Substitutions in a nanobody against a Bacillales nuclear transport factor 2 family protein

The surface covered by this nanobody was a stretch of β-strands, with adjoining loops and part of a helix, on a nuclear transport factor 2 family protein from Bacillales. It mixed small and hydrophobic side chains with several lysines and glutamates. All structures and binding outcomes described here were computed rather than measured.

Target sequence: MNQITSETIKTADTWVEFSNQKNLERLSAVTAEKLALEGPKGTGVINHQELGEWMKRANLKLTTIKRYARGQFIVLEQTGTWLNDDDSVKGTGIVFTVFKIADGKVTFLARYDHDKDKAFEVSGLSDEDRIKSEPL

Starting nanobody: EVQLVESGGGVVQPGGSLRLSCAASGSISDILLMAWYRQAPGKQRELVALIRSTGSTNSADSVKGRFTISRVNAKDTVYLQMNSLRPEDTALYYCYMIGFVTDDADEYWGQGTLVTVSS

The predicted pose of the binder on its target:
Amino acid sequence: MNQITSETIKTADTWVEFSNQKNLERLSAVTAEKLALEGPKGTGVINHQELGEWMKRANLKLTTIKRYARGQFIVLEQTGTWLNDDDSVKGTGIVFTVFKIADGKVTFLARYDHDKDKAFEVSGLSDEDRIKSEPL
Amino acid sequence: EVQLVESGGGVVQPGGSLRLSCAASGSISDILLMAWYRQAPGKQRELVALIRSTGSTNSADSVKGRFTISRVNAKDTVYLQMNSLRPEDTALYYCYMIGFVTDDADEYWGQGTLVTVSS
Repeated sequence: MNQITSETIKTADTWVEFSNQKNLERLSAVTAEKLALEGPKGTGVINHQELGEWMKRANLKLTTIKRYARGQFIVLEQTGTWLNDDDSVKGTGIVFTVFKIADGKVTFLARYDHDKDKAFEVSGLSDEDRIKSEPL
Repeated sequence: EVQLVESGGGVVQPGGSLRLSCAASGSISDILLMAWYRQAPGKQRELVALIRSTGSTNSADSVKGRFTISRVNAKDTVYLQMNSLRPEDTALYYCYMIGFVTDDADEYWGQGTLVTVSS
């Protein structure tokens, strides 16, 4: 596994941890000033303030199950837990998060509910890119 | 400074075809994706189709099977082939691109080209 892929994995895991902590200051430090975002309704570019607002609306905790990575792209297969304002569980599900990483920062983010194939289409990754360091 | 210039819009009868094209006035670094959006009067702007640097494409359900997005690899040019046009496809169609300068995403919008489908 080359240095770029290793940095990609490390940055992605750090981003998820800071997102789960709701620590916007630390999250912003590992996110590009202008982040490309793709979702079901389209794609766009957001800043750190908009990222914070998006995270507050989603109120989502992510637990990573599997990683697929090559170069600057990573797909995380994750269990998502959506929370209400009082921290009660609103819902759960499997999500696939796609990141592009450059210079230790997330530059592109997309998330797909239950749609592994779409995540692979977006990232150009496949099952061959599975990172085997995770416990089962 | 970089401008996206659309062309190919016009008036067409239902069942007709149009091909939209879009070119950048300069170079766009490290393109992530190219897309077409549309906005009908009184409606929100919506994604019509996109093509990614990986070659993969998406289309809105409302145009799937009728519209095809494509790009020219040697240029920052994107096309939308629109077949079997319907009155509900009437809208202002915008070209959109995302590219990266270092680690920051830059987005680019065209001014729009009008497509009118009327009998």

Numbering runs sequentially along each chain and follows no antibody scheme. Each variant was made from the best design so far, called the parent.

1. Grafting Leu32Gly/Phe100Tyr onto the starting design greatly loosened its predicted grip. In the parent, CDR1 Leu32 had rested on target Phe108, and CDR3 Phe100 on target Ala36, Lys100 and Thr107. The variant could not be placed reliably and was dropped. Glycine leaves no side chain to cover an aromatic ring, a plausible cost, though this pair alone could not separate the two effects.

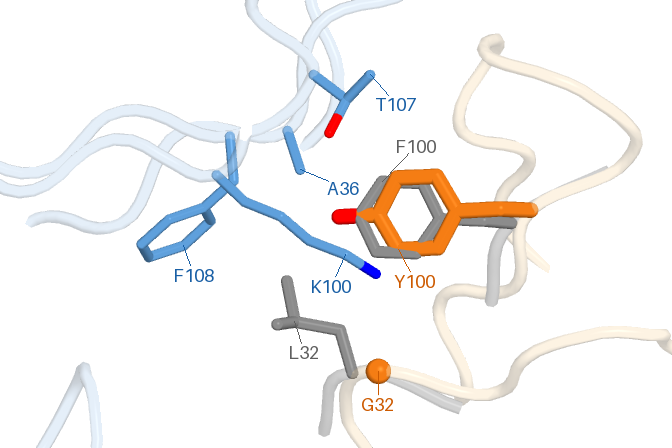
Leu32Gly/Phe100Tyr near target Ala36, Lys100, Thr107 and Phe108, with old side chains gray, new ones orange and target residues blue. Dashes in these pictures mark polar contacts in a single prediction; some don't hold up in repeat predictions, and the text doesn't count them.

2. With Thr54Tyr/Phe100Leu, the modelled hold weakened sharply. CDR2 Thr54 had hydrogen-bonded to the backbone of target Glu121, and no dependable pose emerged after the change. Tyrosine may have been too bulky there, or leucine a poor replacement for the CDR3 ring. Neither was kept.

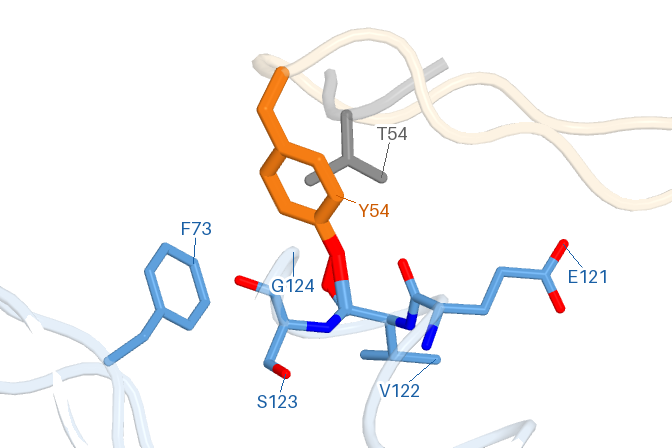
Thr54Tyr beside target Phe73 and Glu121 through Gly124.

3. Judged against the parent, Thr54Asp conferred greatly diminished predicted binding and was discarded. The binding mode became uncertain. Aspartate is close to threonine in size but cannot ordinarily donate a side-chain hydrogen bond, and its charge probably sat badly beside target Glu121.

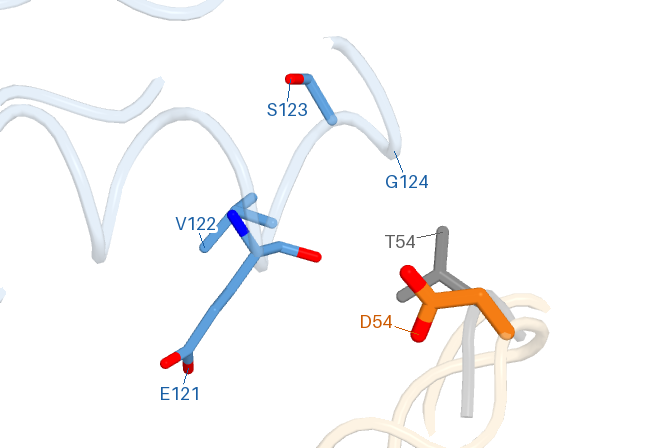
Thr54Asp laid onto the parent's pose, with target Glu121 through Gly124.

4. The Ser56Leu variant was predicted to bind far more weakly than the parent, which stayed. CDR2 Ser56 had both touched target Glu121 and hydrogen-bonded to its backbone. Leucine gave no convincing complex, perhaps because it removed the hydroxyl and added bulk against the helix.

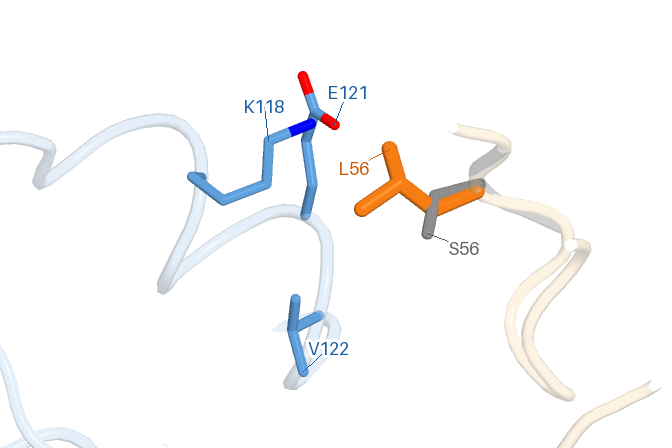
Ser56Leu laid onto the parent's pose, with target Lys118, Glu121 and Val122.

5. Introducing Asn58Asp/Ala105Gly loosened the computed grip severely. CDR2 Asn58 had hydrogen-bonded to target Lys118, while CDR3 Ala105 paired backbones with target Lys34 and nestled against Ala36 and Val45. Glycine could have cost both packing and loop rigidity, but without a trustworthy pose the cause stayed open. The pair was set aside.

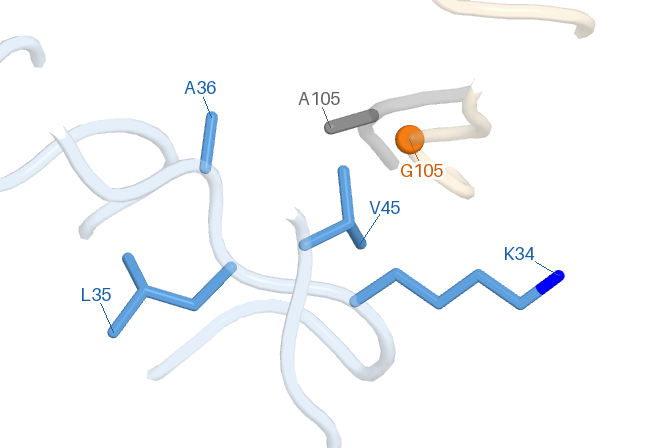
Ala105Gly beside target Lys34, Leu35, Ala36 and Val45.

6. With Leu50Ser/Tyr96Leu, the predicted hold loosened, and the parent stood. CDR2 position 50 made no persistent contact before or after. CDR3 Tyr96 had leaned on target Thr43, which leucine failed to do. Binder Tyr37 also lost its hydrogen bond to that threonine's backbone, and binder Ser56 its packing on target Glu121, suggesting a wider shift.

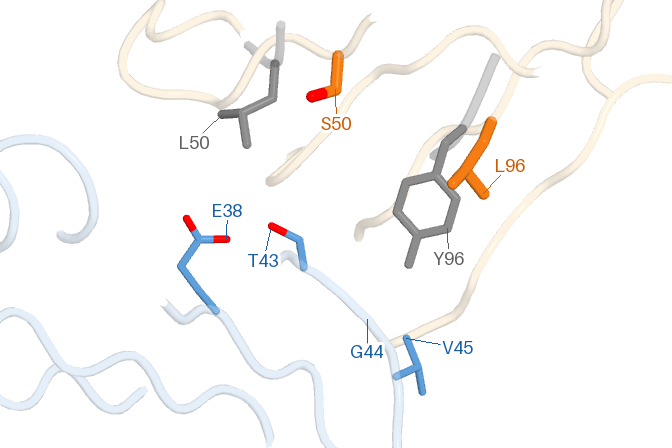
Leu50Ser/Tyr96Leu near target Glu38, Thr43, Gly44 and Val45.

7. Relative to the parent, Asn58Ser/Ile98Val conferred much poorer modelled binding and was rejected. CDR3 Ile98 had covered target Gly44 and Val45, and binder Asn58 had reached target Lys118. Both replacements were shorter and may have fallen out of reach, though no reliable structure was available to show it.

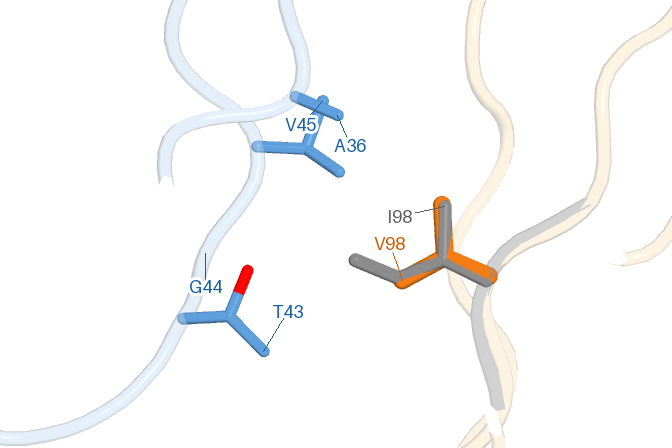
Ile98Val among target Ala36, Thr43, Gly44 and Val45.

8. For the Asp104Arg variant, predicted binding was weaker than the parent's. CDR3 Asp104 had hydrogen-bonded to the backbone of target Glu33 and Lys34 and lain against that lysine. Arginine lost these contacts and brought two positive charges together, which probably explained the decline. Aspartate stayed.

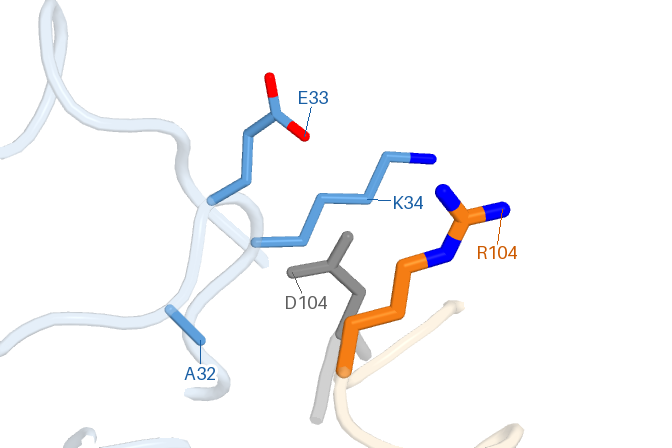
Asp104Arg beside target Ala32, Glu33 and Lys34.

9. Placing Asp103Trp on the parent loosened its expected grip, so it was not kept. The CDR3 aspartate had sat near the target's own Asp103. Tryptophan removed that like-charge pairing and touched target Ala32, Asp103 and Lys105, but binder Ile98 came away from target Gly44. The large ring may have displaced the loop.

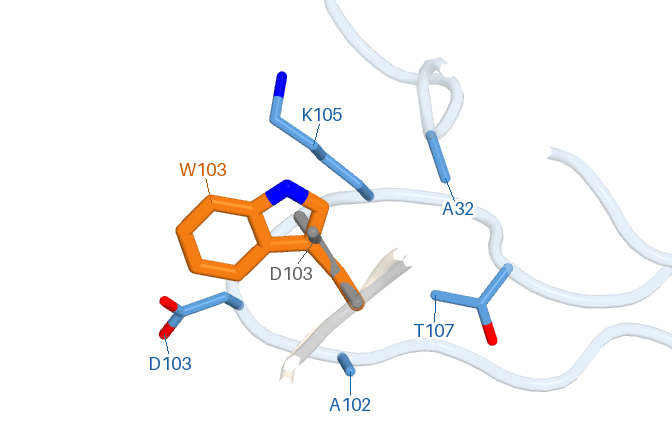
Asp103Trp near target Ala32, Ala102, Asp103, Lys105 and Thr107.

10. With Phe100Tyr alone, the predicted hold tightened, and this variant became the parent. The ring left target Ala36 but stayed against Lys100 and Thr107, and gained a hydrogen bond to the Thr107 backbone. The added hydroxyl presumably anchored a ring that was already well packed. In hindsight, this pointed to Leu32Gly as the liability in the first variant.

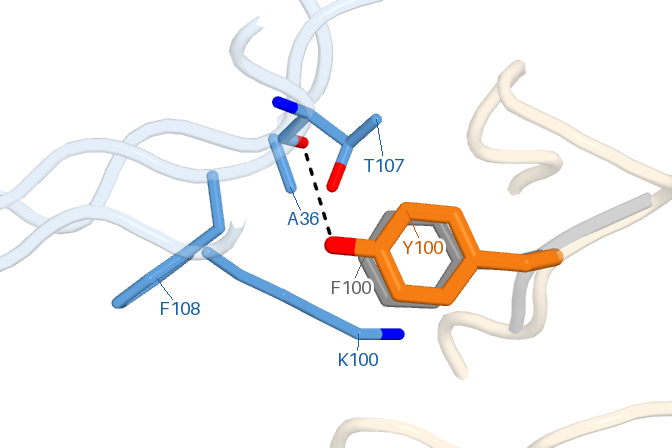
Phe100Tyr among target Ala36, Lys100, Thr107 and Phe108.

11. Judged against that parent, Leu33Ile/Asp103Thr conferred improved computed binding, and both were carried forward. CDR1 residue 33 moved its contact from target Thr43 to Glu38. Binder Thr103 fitted against target Ala102, Asp103 and Thr107, plausibly relieving repulsion without tryptophan's bulk. Binder Thr54 gained a hydrogen bond to the target Val122 backbone, while binder Tyr37, Leu47 and Ile98 each lost a contact. Neither substitution could be credited separately.

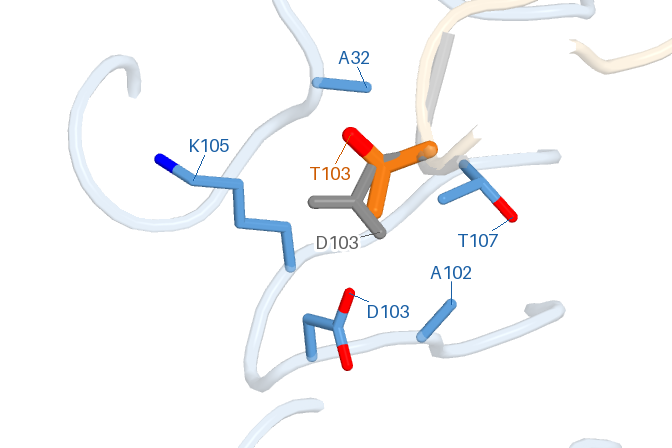
Asp103Thr near target Ala32, Ala102, Asp103, Lys105 and Thr107.

12. The Leu50Phe variant was modelled as binding more weakly than the parent and was dropped. Leucine had only grazed target Thr43, whereas phenylalanine pressed on both Glu38 and Thr43. Binder Ile33 shifted from target Glu38 to Thr43, and binder Thr54 lost its bond to target Val122 and its contact with Ser123. The ring seemed to gain its packing at the expense of the helix contacts.

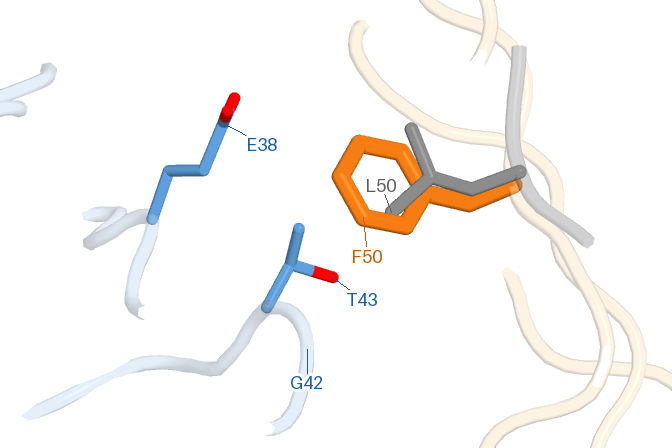
Leu50Phe beside target Glu38, Gly42 and Thr43.

13. Grafting Asn58Asp/Asp106Lys onto the parent improved its predicted grip and gave a new parent. Binder Asp58 turned the hydrogen bond with target Lys118 into a salt bridge, despite lying near target Glu38. In CDR3, Lys106 gave up aspartate's salt bridge to target Lys34 and found no lasting partner. The new bridge was the likelier benefit, though it was not isolated, and its presence cast suspicion on Ala105Gly in the fifth variant.

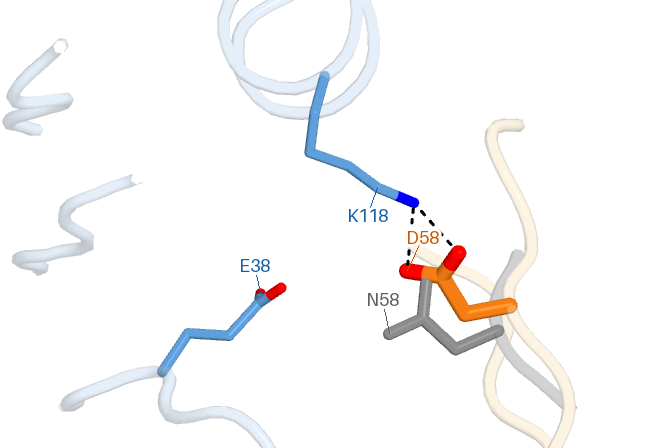
Asn58Asp with target Glu38 and Lys118.

14. With Ile98Leu, the modelled hold was essentially unchanged, and isoleucine was retained. Contacts with target Thr43, Gly44 and Val45 gave way to one with Ala36, while binder Thr54 and Tyr96 each lost a hydrogen bond and binder Tyr96 and Thr103 gained packing. This patch apparently accepted either isomer.

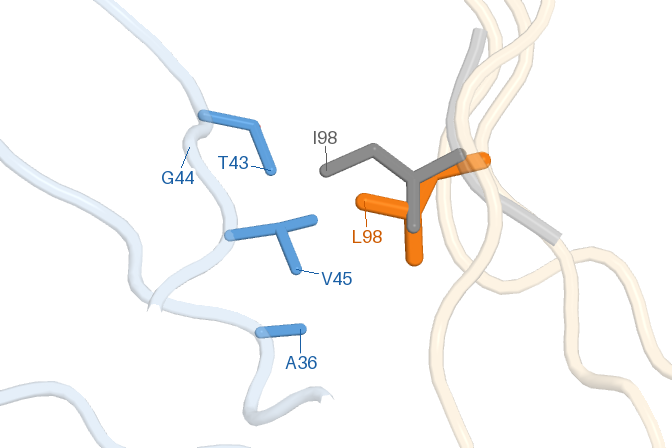
Ile98Leu among target Ala36, Thr43, Gly44 and Val45.

15. Compared with the parent, Ile33His/Tyr96Ser conferred no appreciable change in predicted binding and was not adopted. Histidine kept the contact with target Thr43 and added Phe108, while serine lost tyrosine's hydrogen bond to the Thr43 backbone. Framework Tyr37 gained a bond to that threonine and, with binder Leu47, met target Gly42, so gains may have offset losses.

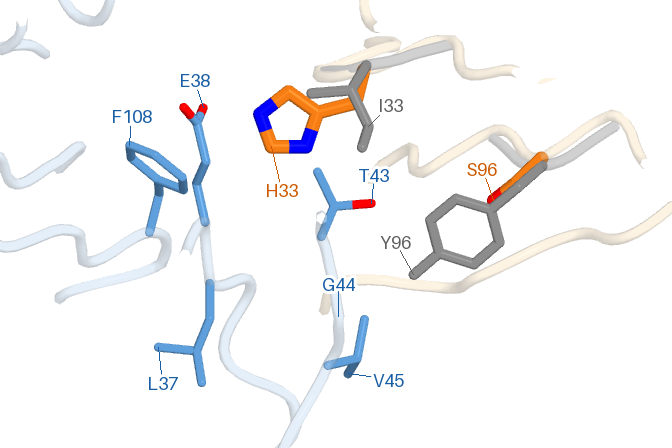
Ile33His/Tyr96Ser near target Glu38, Thr43, Val45 and Phe108.

The best design was the thirteenth variant, carrying Leu33Ile/Asn58Asp/Phe100Tyr/Asp103Thr/Asp106Lys. It was predicted to bind far better than the start, with a confidently modelled interface.

Final nanobody: EVQLVESGGGVVQPGGSLRLSCAASGSISDILIMAWYRQAPGKQRELVALIRSTGSTDSADSVKGRFTISRVNAKDTVYLQMNSLRPEDTALYYCYMIGYVTTDAKEYWGQGTLVTVSS

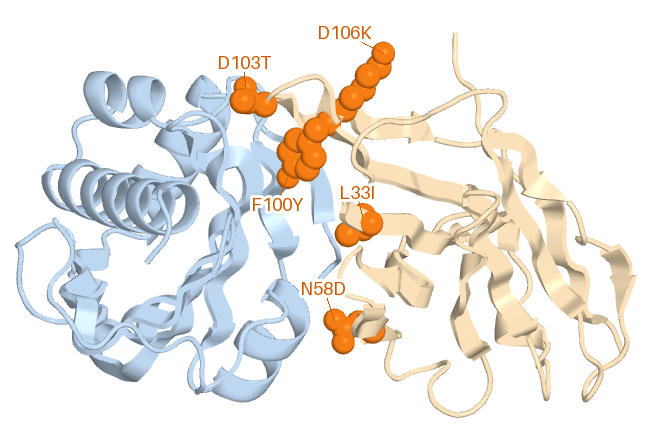
The final complex, with the target pale blue, the binder pale orange and side chains that differ from the start as orange spheres.

At the target helix, the predictions favored small hydroxyl side chains at binder positions 54 and 56, bonded to the backbone around target Glu121. Nearby, the best design paired binder Asp58 with target Lys118, and binder Arg52, never varied, with target Glu38. Across the strands, they favored leucine at binder position 32 over target Phe108, isoleucine or leucine at 98, and tyrosine at 100 for the target Thr107 backbone. Further along CDR3, the preferred pattern was a modest, neutral residue at 103, followed by Asp104 and Ala105 holding the backbone at target Lys34.

The predictions disfavored aspartate at binder position 54, leucine at 56, arginine at 104 and large rings at 50 or 103, and probably glycine at 32 or 105, although those were seen only in pairs. Overall, they rewarded hydrogen bonds to the target's backbone and well-matched charges more than added bulk.